User: What chemical problem does a minibinder face on this HEAT repeat-containing protein from an unclassified Mucilaginibacter?

The target sequence is MEIAQLINQIIPPSDWEHREGFMNMHIIDQLSYSKRQLVESLLMEKLIEKKSADTLIVETLAYMKSTKSLPVLNNLLITSPDNFVKLIIATSIFKISLDYAMVDIAIDLFLTFNDKYQKIPAFVYLKSFNDNKTDAFIKKYINDPDYLISYKAKRHLGLN

The starting binder is MDLKEFKKKLKELEKEFKDPEEEIEKLKKIMKEYKDYLKEKGLYNHDEGAERILRVMRKLIYD

Structure prediction before any mutation:
Amino acid sequence: MEIAQLINQIIPPSDWEHREGFMNMHIIDQLSYSKRQLVESLLMEKLIEKKSADTLIVETLAYMKSTKSLPVLNNLLITSPDNFVKLIIATSIFKISLDYAMVDIAIDLFLTFNDKYQKIPAFVYLKSFNDNKTDAFIKKYINDPDYLISYKAKRHLGLN
Amino acid sequence: MDLKEFKKKLKELEKEFKDPEEEIEKLKKIMKEYKDYLKEKGLYNHDEGAERILRVMRKLIYD
Repeated sequence: MEIAQLINQIIPPSDWEHREGFMNMHIIDQLSYSKRQLVESLLMEKLIEKKSADTLIVETLAYMKSTKSLPVLNNLLITSPDNFVKLIIATSIFKISLDYAMVDIAIDLFLTFNDKYQKIPAFVYLKSFNDNKTDAFIKKYINDPDYLISYKAKRHLGLN
Repeated sequence: MDLKEFKKKLKELEKEFKDPEEEIEKLKKIMKEYKDYLKEKGLYNHDEGAERILRVMRKLIYD
């Protein structure tokens, strides 16, 4: 299989019809060592080329434990104008490097969300740290006056 | 509905509910209407932000 075709299978066009429910972990897991290194490099090039953070590329590099991508990801964390995208990037940096500064950064990003429909999916990313500090932070919402917020906070903590 | 109407419906829904399961079901309907609009207008490839919004909505609803 040509490498360009493989990249397109890993990162399909950025629209909902191609990406809804899409998962690429099984494709990544089957790569030979040499193809894995080439895919890593090409995904980094793709991420840099667009100047915007394609979050599927970001999450794929995190799954691959791509330490080579950390400088690019740290730059995107600083330059991205979208705090939800920044949260995804911070989570990905932590998954690669266990940089615990990302825990505080993620909590600070969460605090910028005034919209419950941003807060609730952000719980998913905070929970993905599997860290006592983010769990304690989510616990602050288990008695939130908004019924959906409290319901989802409890769900992520296994309390309902 | 377009993106502005989608955001307006979410804001209106945000203030109505005491039952999380009912709110989730209404969110599913709003998301489907937005997807159908994008498909009907052929905008899914021309609005990269729409994919990100819909991915976030799936986490809101199902996670």

Model: The site mixes exposed aromatic and aliphatic side chains with charges of both signs, so the three-helix binder must cover greasy patches without stranding charged groups away from water or a partner. All structures and effects on binding here are a model's predictions, plausible but unmeasured. Every mutation is on the binder, and each trial is compared with the reference, the best design up to that point.

User: How does E23V + D63N fare?

Model: It ranks far worse, with no reliable pose. In the reference, E23 on helix 2 forms a salt bridge with target K116 and a hydrogen bond with Y117, and valine can make neither. The terminal D63 also loses its side-chain charge, so either mutation could be responsible.

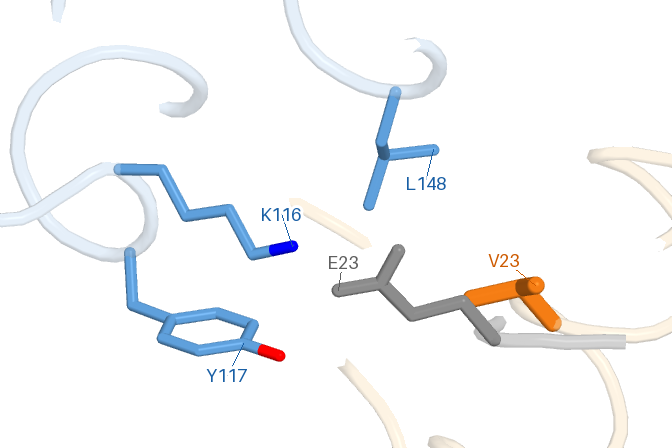
E23V near target K116, Y117 and L148, with the old side chain gray, the new one orange and target residues blue. Throughout, dashed lines are the polar contacts of just the one model drawn; only those that persist from model to model count as bonds in the text.

User: What about I30L + K39T?

Model: The ranking is essentially unchanged, and the reference stays. Neither helix 2 position holds a steady target contact beforehand. Afterwards L30 still has none and T39 only grazes target W16 and E17, which probably explains the tolerance.

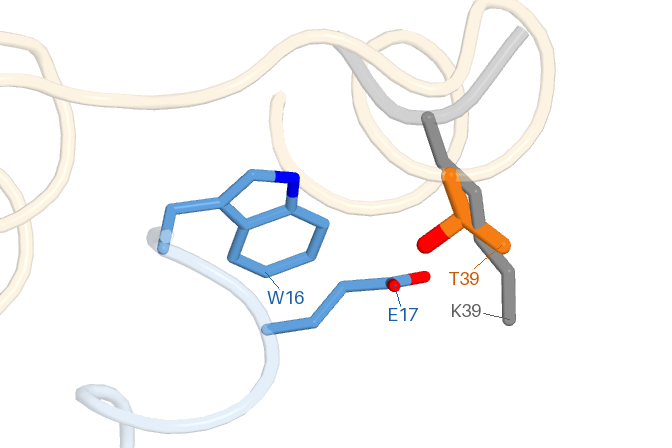
K39T beside target W16 and E17.

User: And I24R + L38F?

Model: This pair ranks far lower, and its placement is uncertain. Binder I24 rests against target L148, a nonpolar contact that a charged arginine likely suits poorly. L38 has no steady contact, though a bulkier ring there could also contribute.

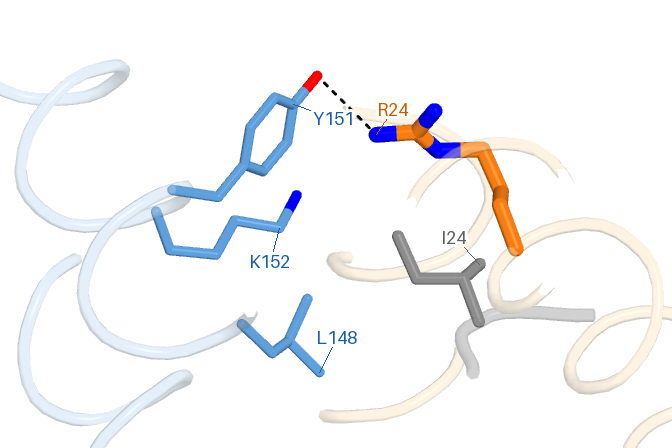
I24R with target L148, Y151 and K152.

User: What does L10R + L27R do?

Model: It ranks far worse and yields no dependable pose. The two leucines, from helices 1 and 2, both lie against target Y117. Arginines would crowd two positive charges around that ring, and might also disturb the packing between the binder's helices.

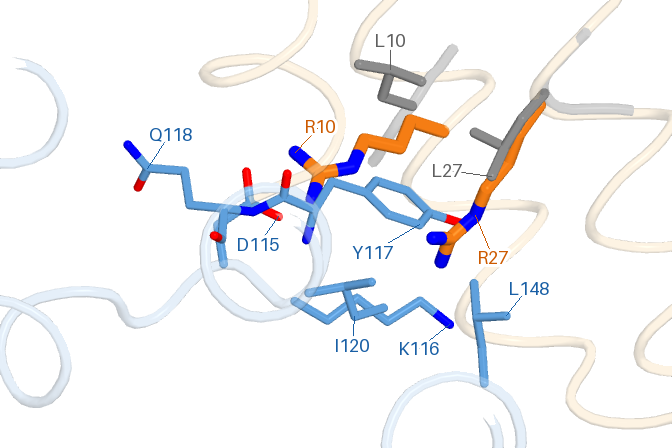
L27R and L10R laid onto the reference pose, near target K116, Y117 and I120.

User: How about V56Q + K59I?

Model: The pair ranks higher and becomes the reference. On helix 3, K59 lies against target V124 and Y125; isoleucine keeps both and adds P121, plausibly suiting this nonpolar patch better than a charged chain. Q56 keeps valine's contact with target F84 but loses P121 in this prediction. The credit cannot be divided between them.

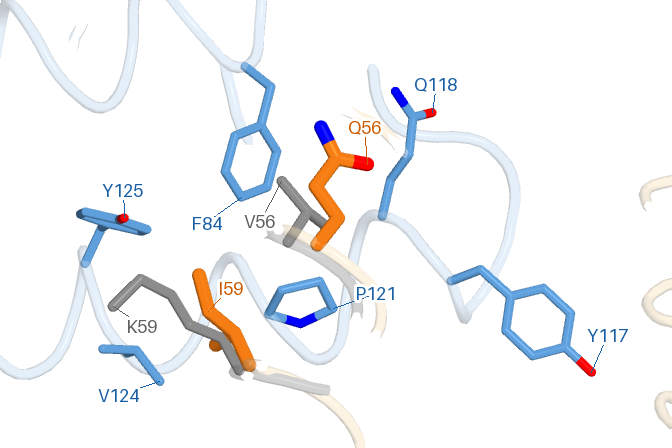
K59I and V56Q among target F84, P121, V124 and Y125.

User: What comes of D2N + E21K + N45S + R52I?

Model: These rank better, and all four are carried forward. On helix 3, position 52 trades a salt bridge with target D82 for packing against F84 and V85, so covering that hydrophobic surface may be worth more than the charge pair. In the loop, S45 gives up asparagine's hydrogen bonds to the backbone of target W16 and E17. N2 and K21 make no steady contact. No one mutation is isolated.

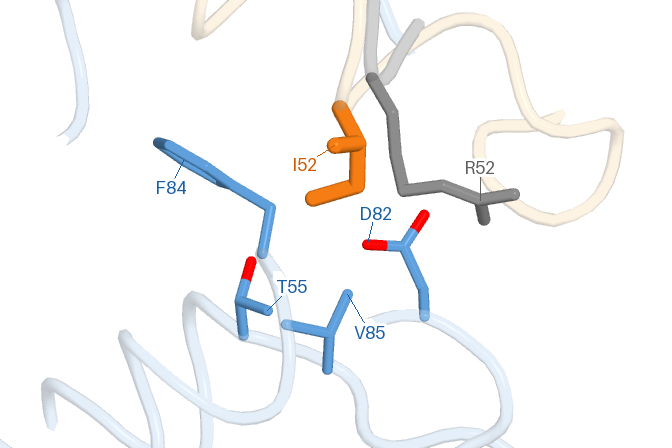
R52I beside target D82, F84 and V85.

User: Where does L27E + R55L land?

Model: Far lower, without a trustworthy pose. R55 on helix 3 forms hydrogen bonds with target T55 and Y125 and a salt bridge with E59, all impossible for leucine. Meanwhile, glutamate puts a charge where L27 meets target Y117. Either change could be costly.

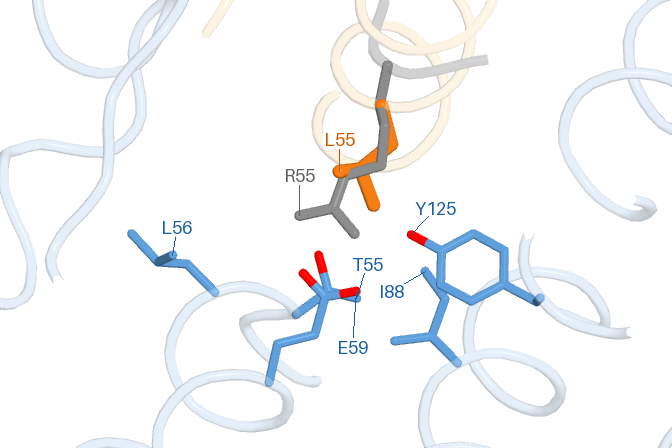
R55L facing target T55, E59, I88 and Y125.

User: And L13Y + L60H?

Model: That ranks far worse. L60 on helix 3 nestles among target Y117, I120 and P121, while its backbone bonds to K152. Histidine loses P121 and that hydrogen bond and reaches K116 instead, suggesting that a polar ring fits the pocket poorly. Position 13 only brushes target Y117 in either form.

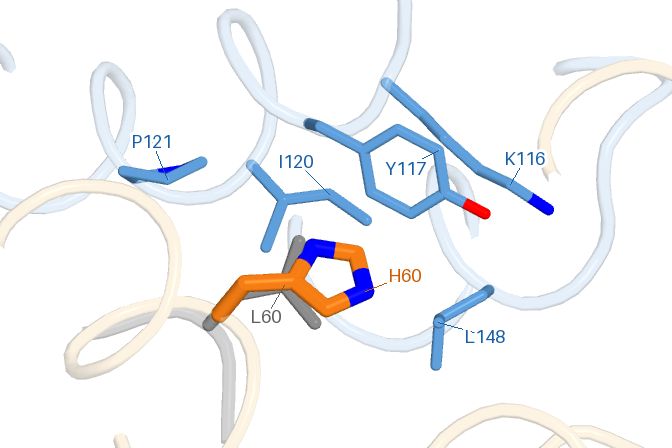
L60H among target K116, Y117, I120 and P121.

User: What happens with K18F + L38H?

Model: It ranks about level, so neither is kept. Histidine lies against target W16 just as L38 does in the reference. In the loop, F18 loses lysine's contact with target Y147, which therefore seems dispensable.

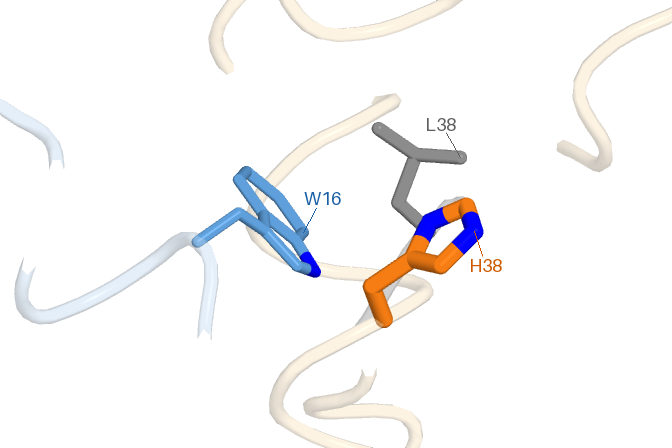
L38H against target W16.

User: How does K35P + L43R do?

Model: It ranks lower. K35 lies along target W16 and pairs with E20; proline does neither and may distort helix 2. In the following loop, R43 lacks the backbone hydrogen bond that L43 makes to target W16. Both losses plausibly loosen this edge of the interface.

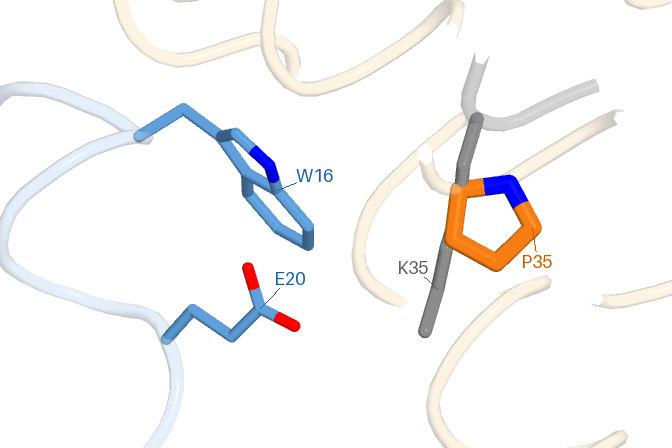
K35P near target W16 and E20.

User: What about K15N + Y44S?

Model: This ranks higher and is the new reference. Both positions are in loops. N15 comes just within reach of target K116 and D146, where lysine has no steady contact. S44 only skims target D15, losing the backbone hydrogen bond between Y44 and target W16. The contacts don't explain the gain.

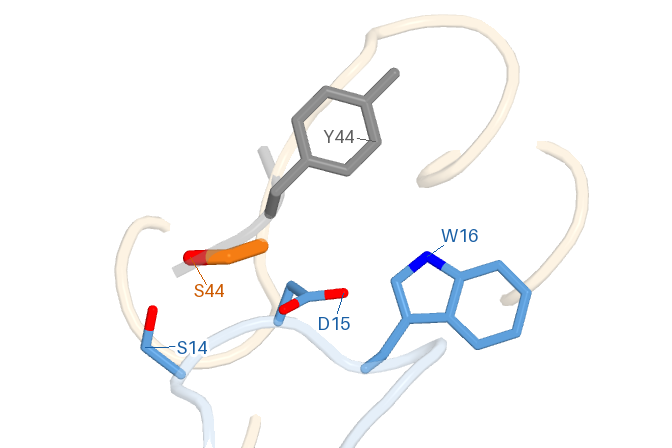
Y44S near target S14, D15 and W16.

User: And L38M + L54A + R55F + L60M?

Model: Together they rank far lower. F55 lies against target F84 and Y125 but gives up arginine's hydrogen bonds and its salt bridge with target E59, the likeliest cost. M38 keeps target W16, and M60 keeps the pocket contacts, though not the backbone bond to K152. A54 loses only a faint touch on target W16.

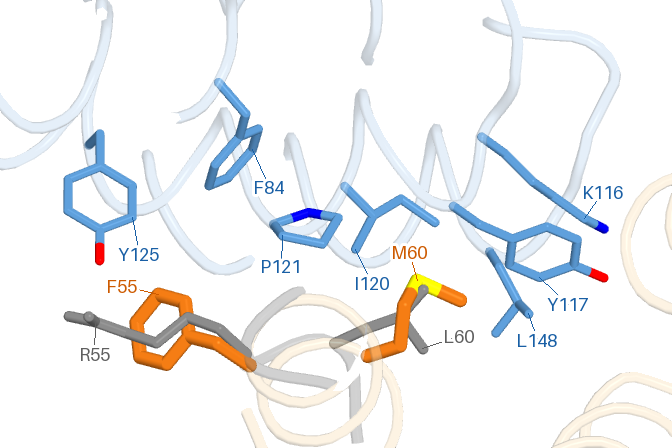
L60M and R55F with target F84, Y117, I120, P121 and Y125.

User: What does P20V + L38F + E51D + I52R give?

Model: A far worse ranking, and no convincing pose. In the reference, binder P20 sits against target Y147, L148 and Y151, L38 against W16, and I52 against F84 and V85, while E51 pairs with target R19. With contacts altered across the whole site, no single cause stands out.

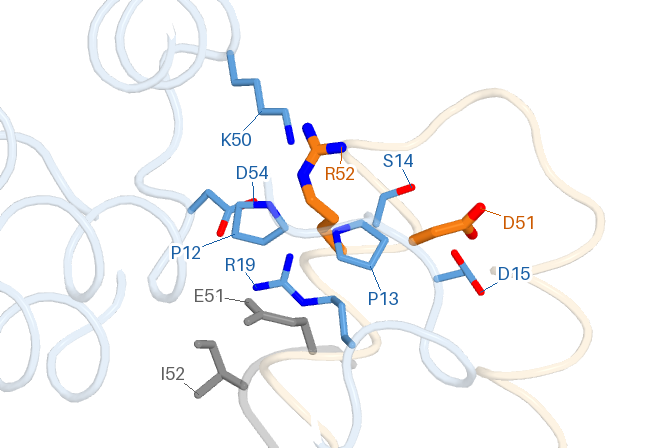
I52R and E51D laid onto the reference pose, near target D15, R19, K50 and D54.

User: How about K39Y + L60F?

Model: It ranks worse. F60 keeps leucine's pocket contacts and extends to target K116 and L148, but the backbone bond to K152 disappears, as does the one from binder L10 to target Y117. The larger ring may nudge the binder out of position. Position 39 remains marginal, just touching target E17.

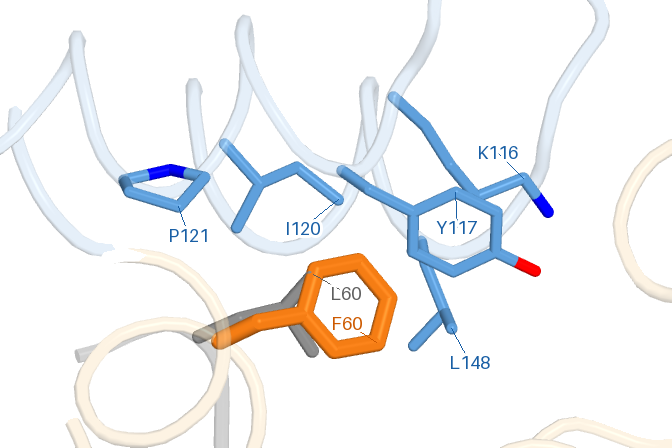
L60F among target K116, Y117, I120, P121 and L148.

User: And L10M + K11L + E23G + R55Q?

Model: The set ranks far lower. Q55 keeps the hydrogen bonds to target T55 and Y125 but loses the salt bridge with E59. G23 loses the one with target K116, along with packing on L148, and glycine may weaken the helix. M10 preserves its contacts with target Y117, and position 11 has little contact to lose. The two missing charge pairs are the main suspects.

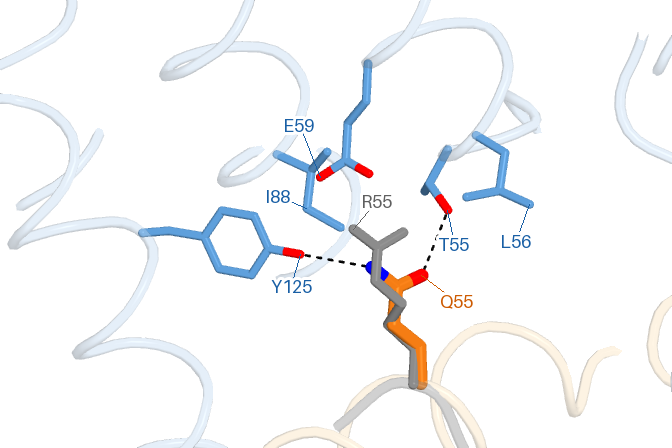
R55Q facing target T55, E59 and Y125.

User: What is the result of P20K + D63N?

Model: It ranks far worse, although K20 still meets target Y147, L148 and Y151, and N63 keeps the backbone bond to R155. These contacts leave the drop unexplained. Proline's rigidity at the start of helix 2 may matter, as may aspartate's charge near target R155.

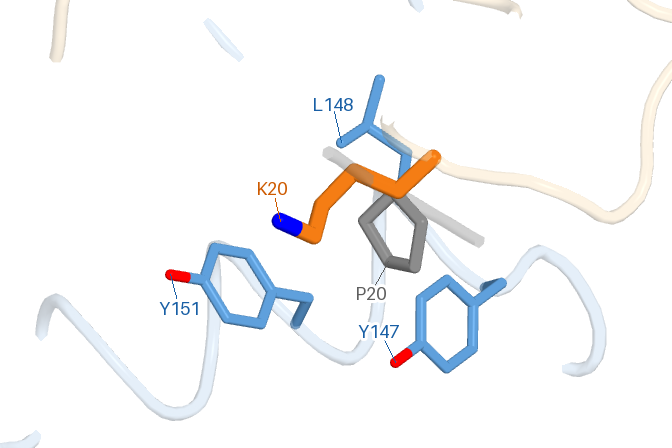
P20K against target Y147, L148 and Y151.

User: How does E51D + I52Y + Q56I + L60W fare?

Model: Far lower in the ranking, despite new contacts. Y52 adds a hydrogen bond to target D82, and I56 meets F84 and P121 as Q56 does in the reference. D51 keeps the salt bridge with target R19 and bonds to T55, but approaches the like-charged D54. W60, like F60, spreads to target K116 and L148 and loses the backbone bond to K152, again hinting that a ring fits poorly.

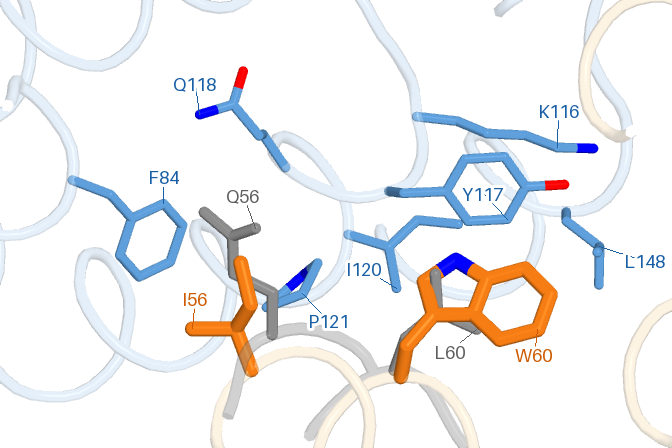
L60W and Q56I with target F84, K116, Y117, P121 and L148.

User: What about E14Y + L43M?

Model: The ranking hardly moves, and the reference stands. In its loop, Y14 turns glutamate's glancing contacts into a hydrogen bond with target D115 and packing against K116 and Y117. Binder L10 loses its backbone bond to that tyrosine, perhaps offsetting the additions. Position 43 stays peripheral, brushing target E17 instead of W16.

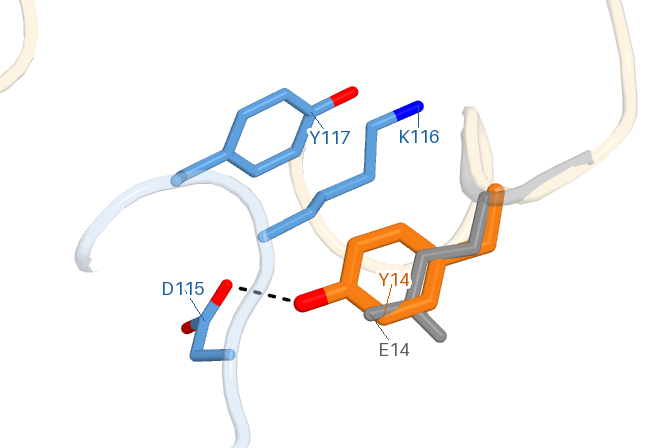
E14Y beside target D115, K116 and Y117.

User: And K35F + K39D + S44F + E51S?

Model: This combination ranks worse. F35, D39 and F44 all lie against target W16, with F44 also covering S14 and D15. However, F35 cannot pair with target E20 as lysine does, and S51 loses the salt bridge with target R19. The added packing apparently fails to compensate.

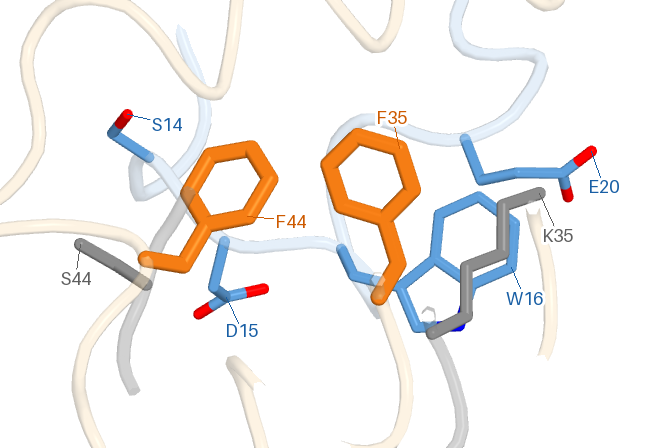
S44F and K35F around target S14, D15, W16 and E20.

User: Which design comes out on top?

Model: The one combining V56Q + K59I, D2N + E21K + N45S + R52I, and K15N + Y44S. It ranks far better than the start, and its interface is predicted with confidence.

Its sequence is MNLKEFKKKLKELENEFKDPKEEIEKLKKIMKEYKDYLKEKGLSSHDEGAEIILRQMRILIYD

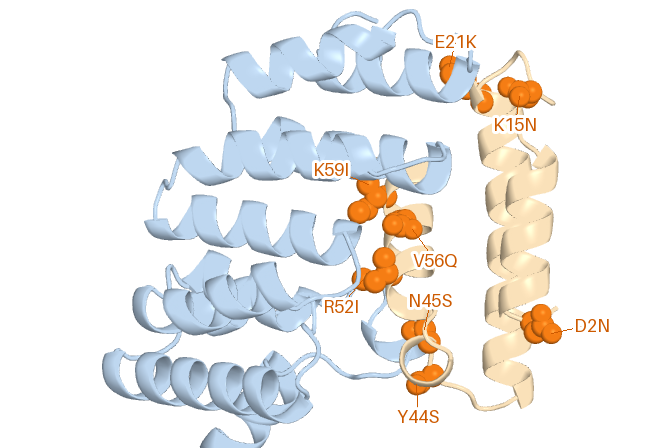
The whole final complex, with the target pale blue, the binder pale orange and side chains that differ from the start as orange spheres.

User: So what does this target want from a binder?

Model: The predictions favor aliphatic side chains on its hydrophobic patches: binder L10 and L27 around target Y117, I24 on L148, I52 on F84 and V85, I59 on P121, V124 and Y125, and L60 among Y117, I120 and P121. They also favor proline at binder position 20, against target Y147, L148 and Y151.

Around that packing, they favor matched charges: binder R55 with target E59, E23 with K116, K35 with E20, and E51 with R19. Keeping binder D63 near target R155 looks prudent, while positions 14, 18, 30, 39 and 43 appear more forgiving.

The things to avoid are charges at binder positions 10, 24 and 27, rings at 60, proline at 35, and giving up those salt bridges for extra bulk. Because the mutations come in groups, each preference is an inference, and more contacts alone do not mean stronger predicted binding.